# Nanobody substitutions against bacterial cytochrome c

Target, bacterial cytochrome c: MIAEVEVVSKADYDKWLLSSAGPAEGESLADYGAGLYKKNACFTCHSLDGSSMPGPTWKGLWGTKRQFADGSSAVVDENYIRESILNPQAKIVQGFQPVMPAFQGILQEKEIEALIEFIKTVQ

Starting nanobody, numbered sequentially along the chain: QVQLVESGGGLVQAGGTLKLSCAASGSISSFQLVAWYRQAPGKQRELVASIIILGIINYADSVKGRFTISKDNAENTLYLRMNSLKPEDTAVYYCKAMGDEDDDIYEYWGQGTQVTVSS

All structures and binding outcomes here are computed predictions, and none has been tested experimentally.

## 1. K96I

Problem: Assume K96I is introduced into the starting nanobody, the first reference. Is binding predicted to drop?

Solution: Yes, it is predicted to drop sharply. Lys96, at the base of CDR3, only grazes the target's Met53, yet with isoleucine there the binder has no reliable placement. So faint a contact does not explain the loss; the lysine may help support the loop.

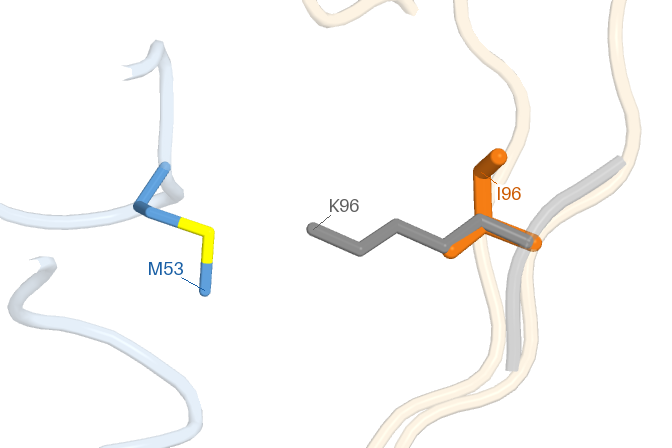
K96I overlaid on the reference pose near Met53, with the old side chain gray, the new one orange and the target blue. Each close-up shows one of several predicted models, with close polar atoms joined by dashes; the description keeps to bonds found in a majority of the models.

## 2. L33M/Y106E

Problem: Does L33M/Y106E make this nanobody a better binder?

Solution: Yes, it is predicted to, and this mutant becomes the reference. In CDR1, Leu33 rests against the target's Thr44. The longer, flexible Met33 keeps that contact and also reaches the target's Met53 and Pro54, both good nonpolar partners. CDR3 position 106 makes no lasting contact as tyrosine or glutamate. The contacts point to Met33, but the two substitutions are not separated here.

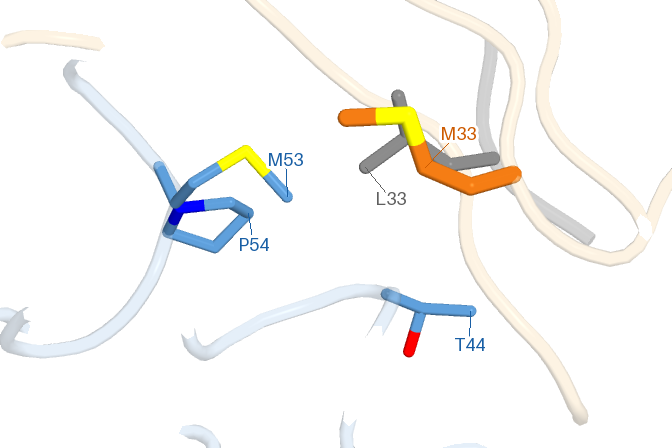
L33M with the target's Thr44, Met53 and Pro54.

## 3. Q32P

Problem: What happens to binding in the Q32P mutant?

Solution: It likely stays put, and the reference keeps Gln32. This CDR1 glutamine brushes the target's Ala41, Phe43 and Thr44. Proline's compact ring sits more firmly against Phe43 and Thr44, but the closer fit brings no clear gain.

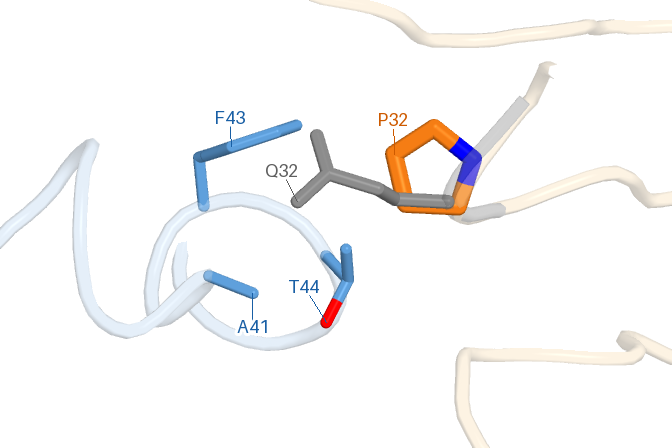
Q32P with the target's Ala41, Phe43 and Thr44.

## 4. K96F

Problem: Assume K96F is introduced. Is binding predicted to drop?

Solution: Yes, a drop is predicted, so Lys96 stays. Phenylalanine gives up the lysine's faint touch on the target's Met53 and finds no stable partner. Since both hydrophobic replacements fare poorly, the lysine's charge or flexibility may matter at the base of CDR3.

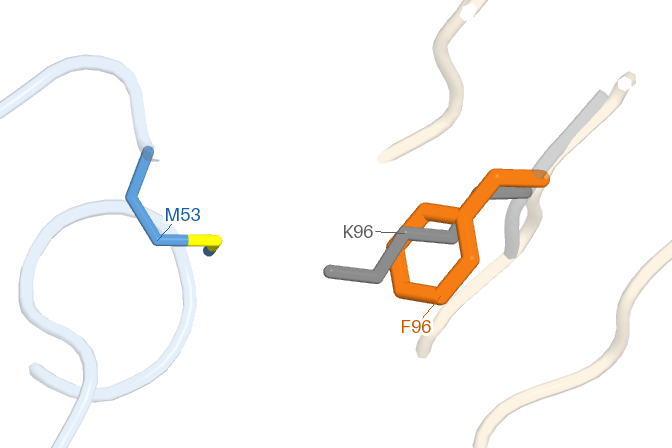
K96F beside the target's Met53.

## 5. I52F/D103Y

Problem: Does I52F/D103Y improve the binder?

Solution: No, the prediction is much worse, and neither substitution is kept. In the reference, Ile52 of CDR2 lies against the target's Cys45, and the backbone of Asp103 in CDR3 hydrogen-bonds to the target's Lys38. With both made aromatic, no convincing complex emerges. Crowding is plausible, but this pair cannot show which ring is responsible.

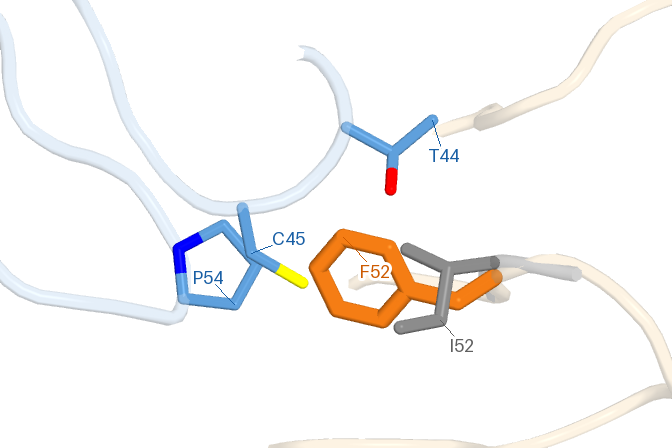
I52F overlaid on the reference pose, with the target's Thr44, Cys45 and Pro54.

## 6. Q32Y

Problem: What happens to binding in the Q32Y mutant?

Solution: It likely goes down, so Gln32 remains. Tyrosine leans on the target's Phe43 but loses the glutamine's light contacts with Ala41 and Thr44. Given that proline is tolerated, this CDR1 site may have too little room for a large ring.

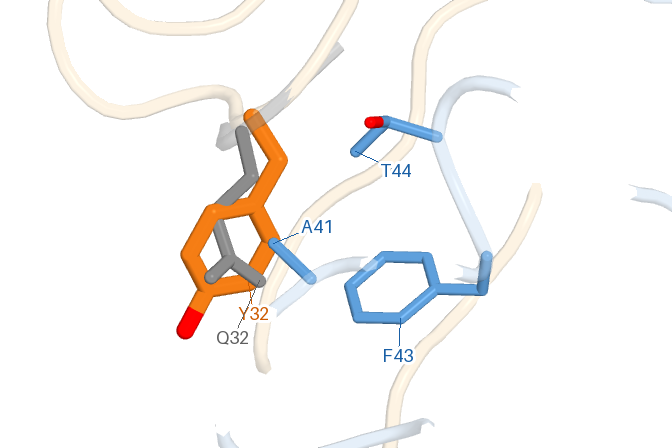
Q32Y with the target's Ala41, Phe43 and Thr44.

## 7. I52Y

Problem: Assume I52Y is introduced. Is binding predicted to drop?

Solution: Yes, the predicted drop is large, and Ile52 is retained. Isoleucine fits against the target's Cys45, whereas the tyrosine mutant cannot be placed with confidence. A single ring here is enough to upset the model, which suggests tight space and makes Phe52 a suspect in mutant 5.

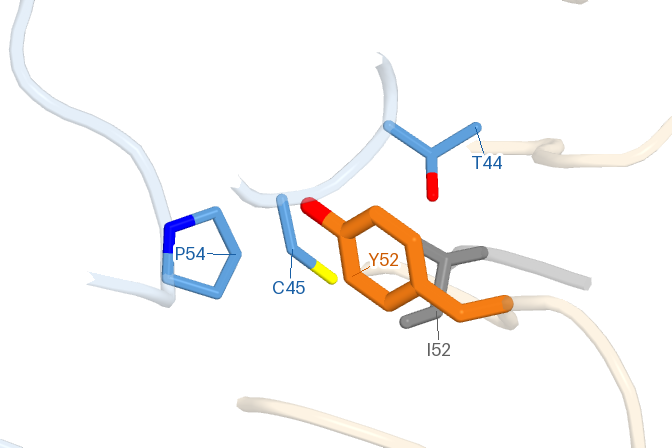
I52Y with the target's Thr44, Cys45 and Pro54.

## 8. K96N/G99W

Problem: Does K96N/G99W make a better binder?

Solution: No, a far worse one is predicted, and the reference stands. In CDR3, Lys96 and Gly99 lightly touch the target's Met53 and Phe43, respectively. The mutant has no dependable binding position. Losing Lys96 is harmful in the other mutants and could suffice here, so the tryptophan's own effect is unknown.

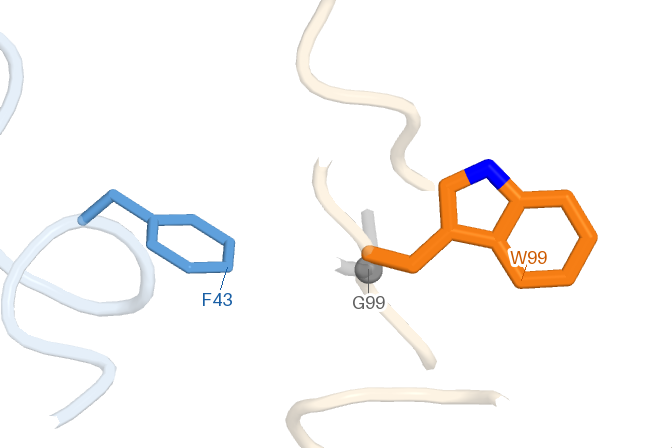
G99W beside the target's Phe43.

## 9. Y59W

Problem: What happens to binding in the Y59W mutant?

Solution: It is expected to stay about level, and Tyr59 is kept. This CDR2 residue hydrogen-bonds to the target's Gln97 through its backbone, which tryptophan does too, so the ring's identity seems unimportant. The binder's framework Leu47 stops packing against the target's Ser52, at no evident cost.

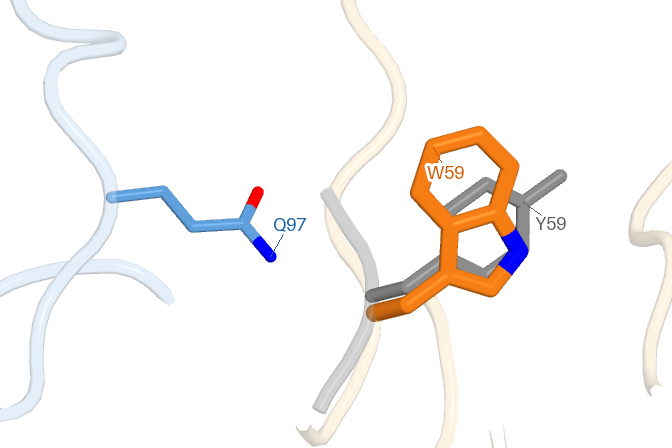
Y59W beside the target's Gln97.

## 10. M33T

Problem: Assume M33T is introduced. Is binding predicted to drop?

Solution: Yes, it is predicted to weaken, so Met33 stays. The short threonine still meets the target's Thr44 but no longer reaches Met53 or Pro54, and the binder's Leu47 loses its packing with the target's Ser52. Leucine also reaches only Thr44, so methionine's length appears to be what this CDR1 site rewards.

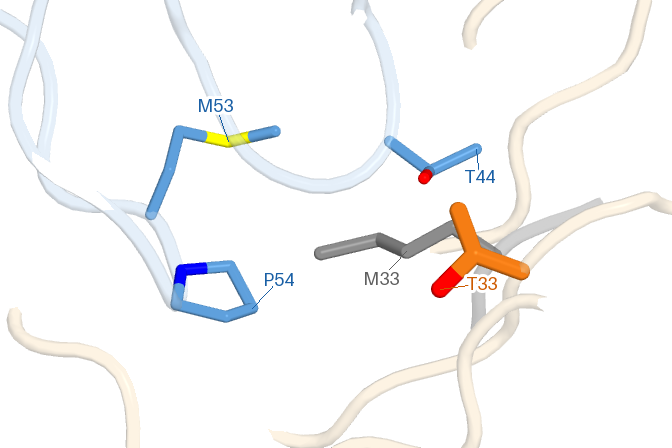
M33T with the target's Thr44, Met53 and Pro54.

## 11. N58F/D103W

Problem: Does N58F/D103W make this a better binder?

Solution: No, it is predicted to be no different, and neither substitution is adopted. In CDR2, Phe58 keeps the asparagine's contact with the target's Pro54 and adds Gln97, while the binder's Ile56 loses the target's Val99. These changes may cancel. Trp103 preserves the backbone hydrogen bond to the target's Lys38, which needs no particular side chain.

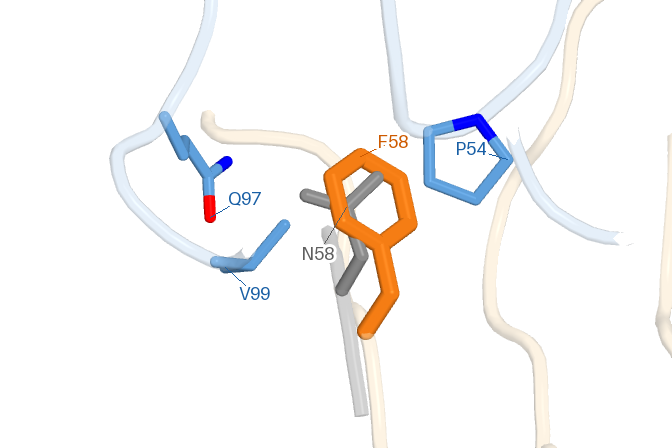
N58F with the target's Pro54, Gln97 and Val99.

## 12. G99R

Problem: What happens to binding in the G99R mutant?

Solution: It likely goes up, and this mutant is the new reference. Arginine, like glycine, only skims the target's Phe43, so direct contacts do not account for the gain. Arg99 might steady CDR3, whose following residues are strongly acidic.

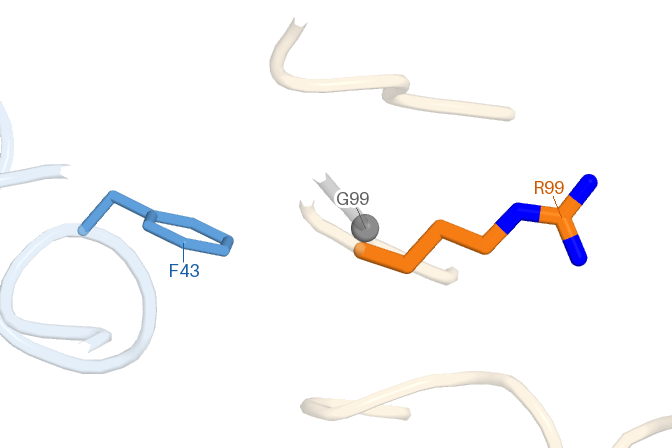
G99R beside the target's Phe43.

## 13. Y59L

Problem: Assume Y59L is introduced. Is binding predicted to drop?

Solution: No, it is predicted to hold level, and Tyr59 remains. In this reference the tyrosine only just reaches the target's Gln97, while Leu59 restores the backbone hydrogen bond. Elsewhere in CDR2, Ile52 gains the target's Val99 and Ile53 gains its Pro101. The added contacts bring no clear benefit, and side-chain identity at position 59 again seems to matter little.

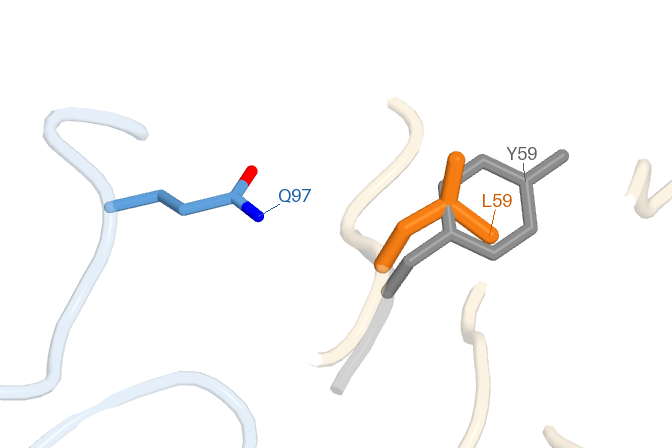
Y59L beside the target's Gln97.

## 14. N58Y/D103G

Problem: Does N58Y/D103G improve the binder?

Solution: No, the prediction is much the same, so the reference is unchanged. Tyr58 extends the asparagine's contact with the target's Pro54 to Gln97. The binder's Ile52 also settles against Pro54, and its Asp61 hydrogen-bonds to Gln97. Gly103 has no side chain yet keeps the bond to the target's Lys38, as expected for a backbone interaction.

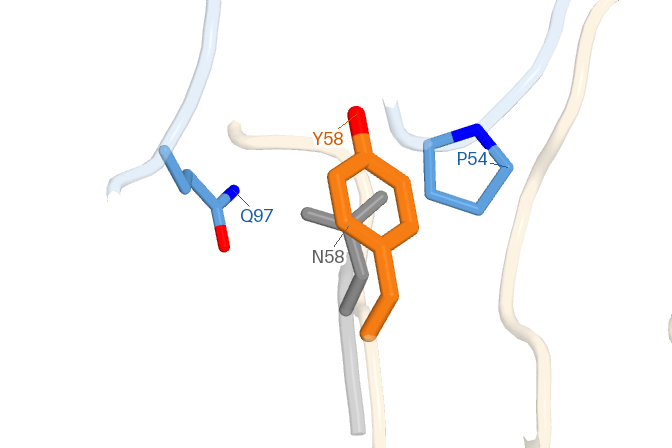
N58Y with the target's Pro54 and Gln97.

## 15. R99V

Problem: What happens to binding in the R99V mutant?

Solution: It likely goes down, and Arg99 stays. Valine loses the arginine's slight contact with the target's Phe43. Further along CDR3, Asp100 lets go of Phe43 and Ile105 of the target's Tyr37. This suggests that position 99 helps arrange the loop, and that a short, branched side chain does so less well than arginine.

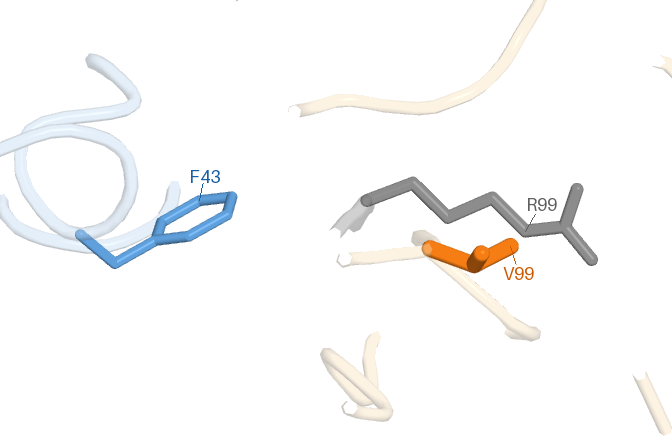
R99V beside the target's Phe43.

## 16. S50I/I105V

Problem: Assume S50I/I105V is introduced. Is binding predicted to drop?

Solution: Yes, it is predicted to fall steeply, and both substitutions are discarded. In the reference, Ser50 of CDR2 grazes the target's Pro54, and Ile105 of CDR3 nestles against the target's Tyr37, Lys38 and Phe43. The mutant yields no trustworthy complex. Isoleucine may crowd Pro54, or valine may underfill the helical patch; the pair leaves the cause open.

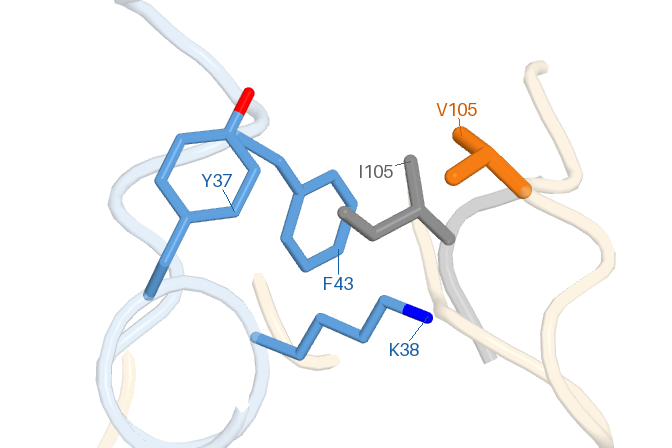
I105V with the target's Tyr37, Lys38 and Phe43.

## 17. I52S

Problem: Does I52S make a better binder?

Solution: No, it is predicted to be about equal, and Ile52 is kept. In this reference the isoleucine lies only loosely against the target's Thr44, Cys45 and Pro54, and serine makes no persistent contact. Set beside the tyrosine mutant, this suggests that avoiding bulk at position 52 matters more than filling the space.

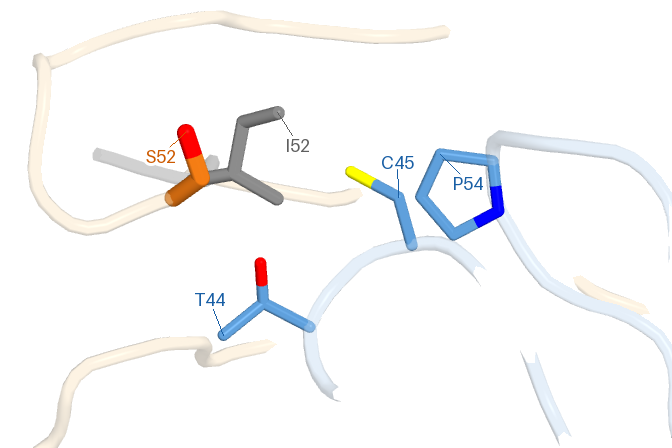
I52S with the target's Thr44, Cys45 and Pro54.

## 18. D100L

Problem: What happens to binding in the D100L mutant?

Solution: It likely goes up, and the substitution is carried forward. Asp100 in CDR3 holds a charged side chain against the target's Phe43. Leucine keeps that contact and adds the target's Lys38. A nonpolar group probably suits the aromatic ring and the lysine's hydrocarbon stem better than a carboxylate, which is costly to shield from water.

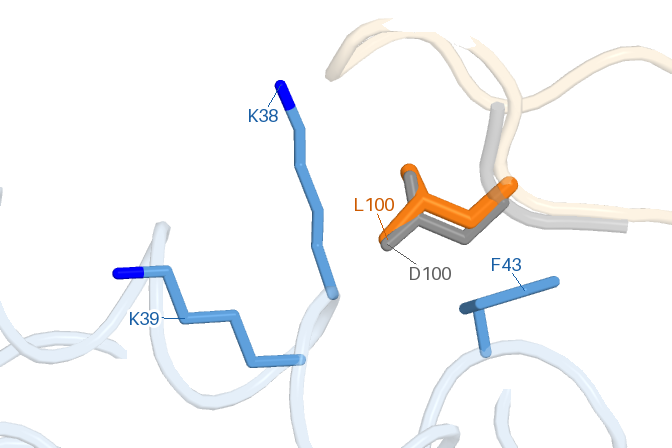
D100L with the target's Lys38, Lys39 and Phe43.

## What this target wants from a binder

The best design overall is L33M/G99R/D100L/Y106E. It has a confidently modelled interface and is predicted to bind far better than the starting nanobody.

Final sequence: QVQLVESGGGLVQAGGTLKLSCAASGSISSFQMVAWYRQAPGKQRELVASIIILGIINYADSVKGRFTISKDNAENTLYLRMNSLKPEDTAVYYCKAMRLEDDDIEEYWGQGTQVTVSS

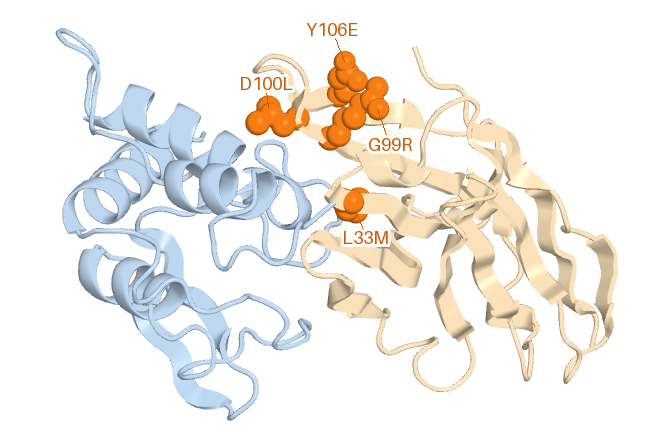
The final complex, with the target pale blue, the binder pale orange and side chains that differ from the start as orange spheres.

The predictions favor nonpolar cover for the target's helical patch. The binder's Met98, Leu100 and Ile105 gather around the target's Phe43, with Leu100 and Ile105 also meeting Lys38, and Ile105 reaching the target's Tyr37. At binder position 33 they favor a long, flexible methionine that links the target's Thr44 to Met53 and Pro54. They also favor Lys96 and Arg99 in CDR3, perhaps for loop support, since neither makes much direct contact.

The binder's framework Tyr37 and Leu47 hydrogen-bond to the target's Ser52, and Leu47 also covers Met53 and Pro54, though neither is varied here. In CDR2, Ile52, Ile53, Ile56 and Asn58 meet the target's Cys45, Ala41, Val99 and Pro54, respectively. Binder positions 59 and 103 bond through their backbones to the target's Gln97 and Lys38 and appear to accept varied side chains.

The predictions disfavor large aromatic rings at binder positions 32 and 52, short branched residues at 33 and 99, replacing Lys96, and combining S50I with I105V. Extra contacts around the target's Gln97 bring no clear predicted gain.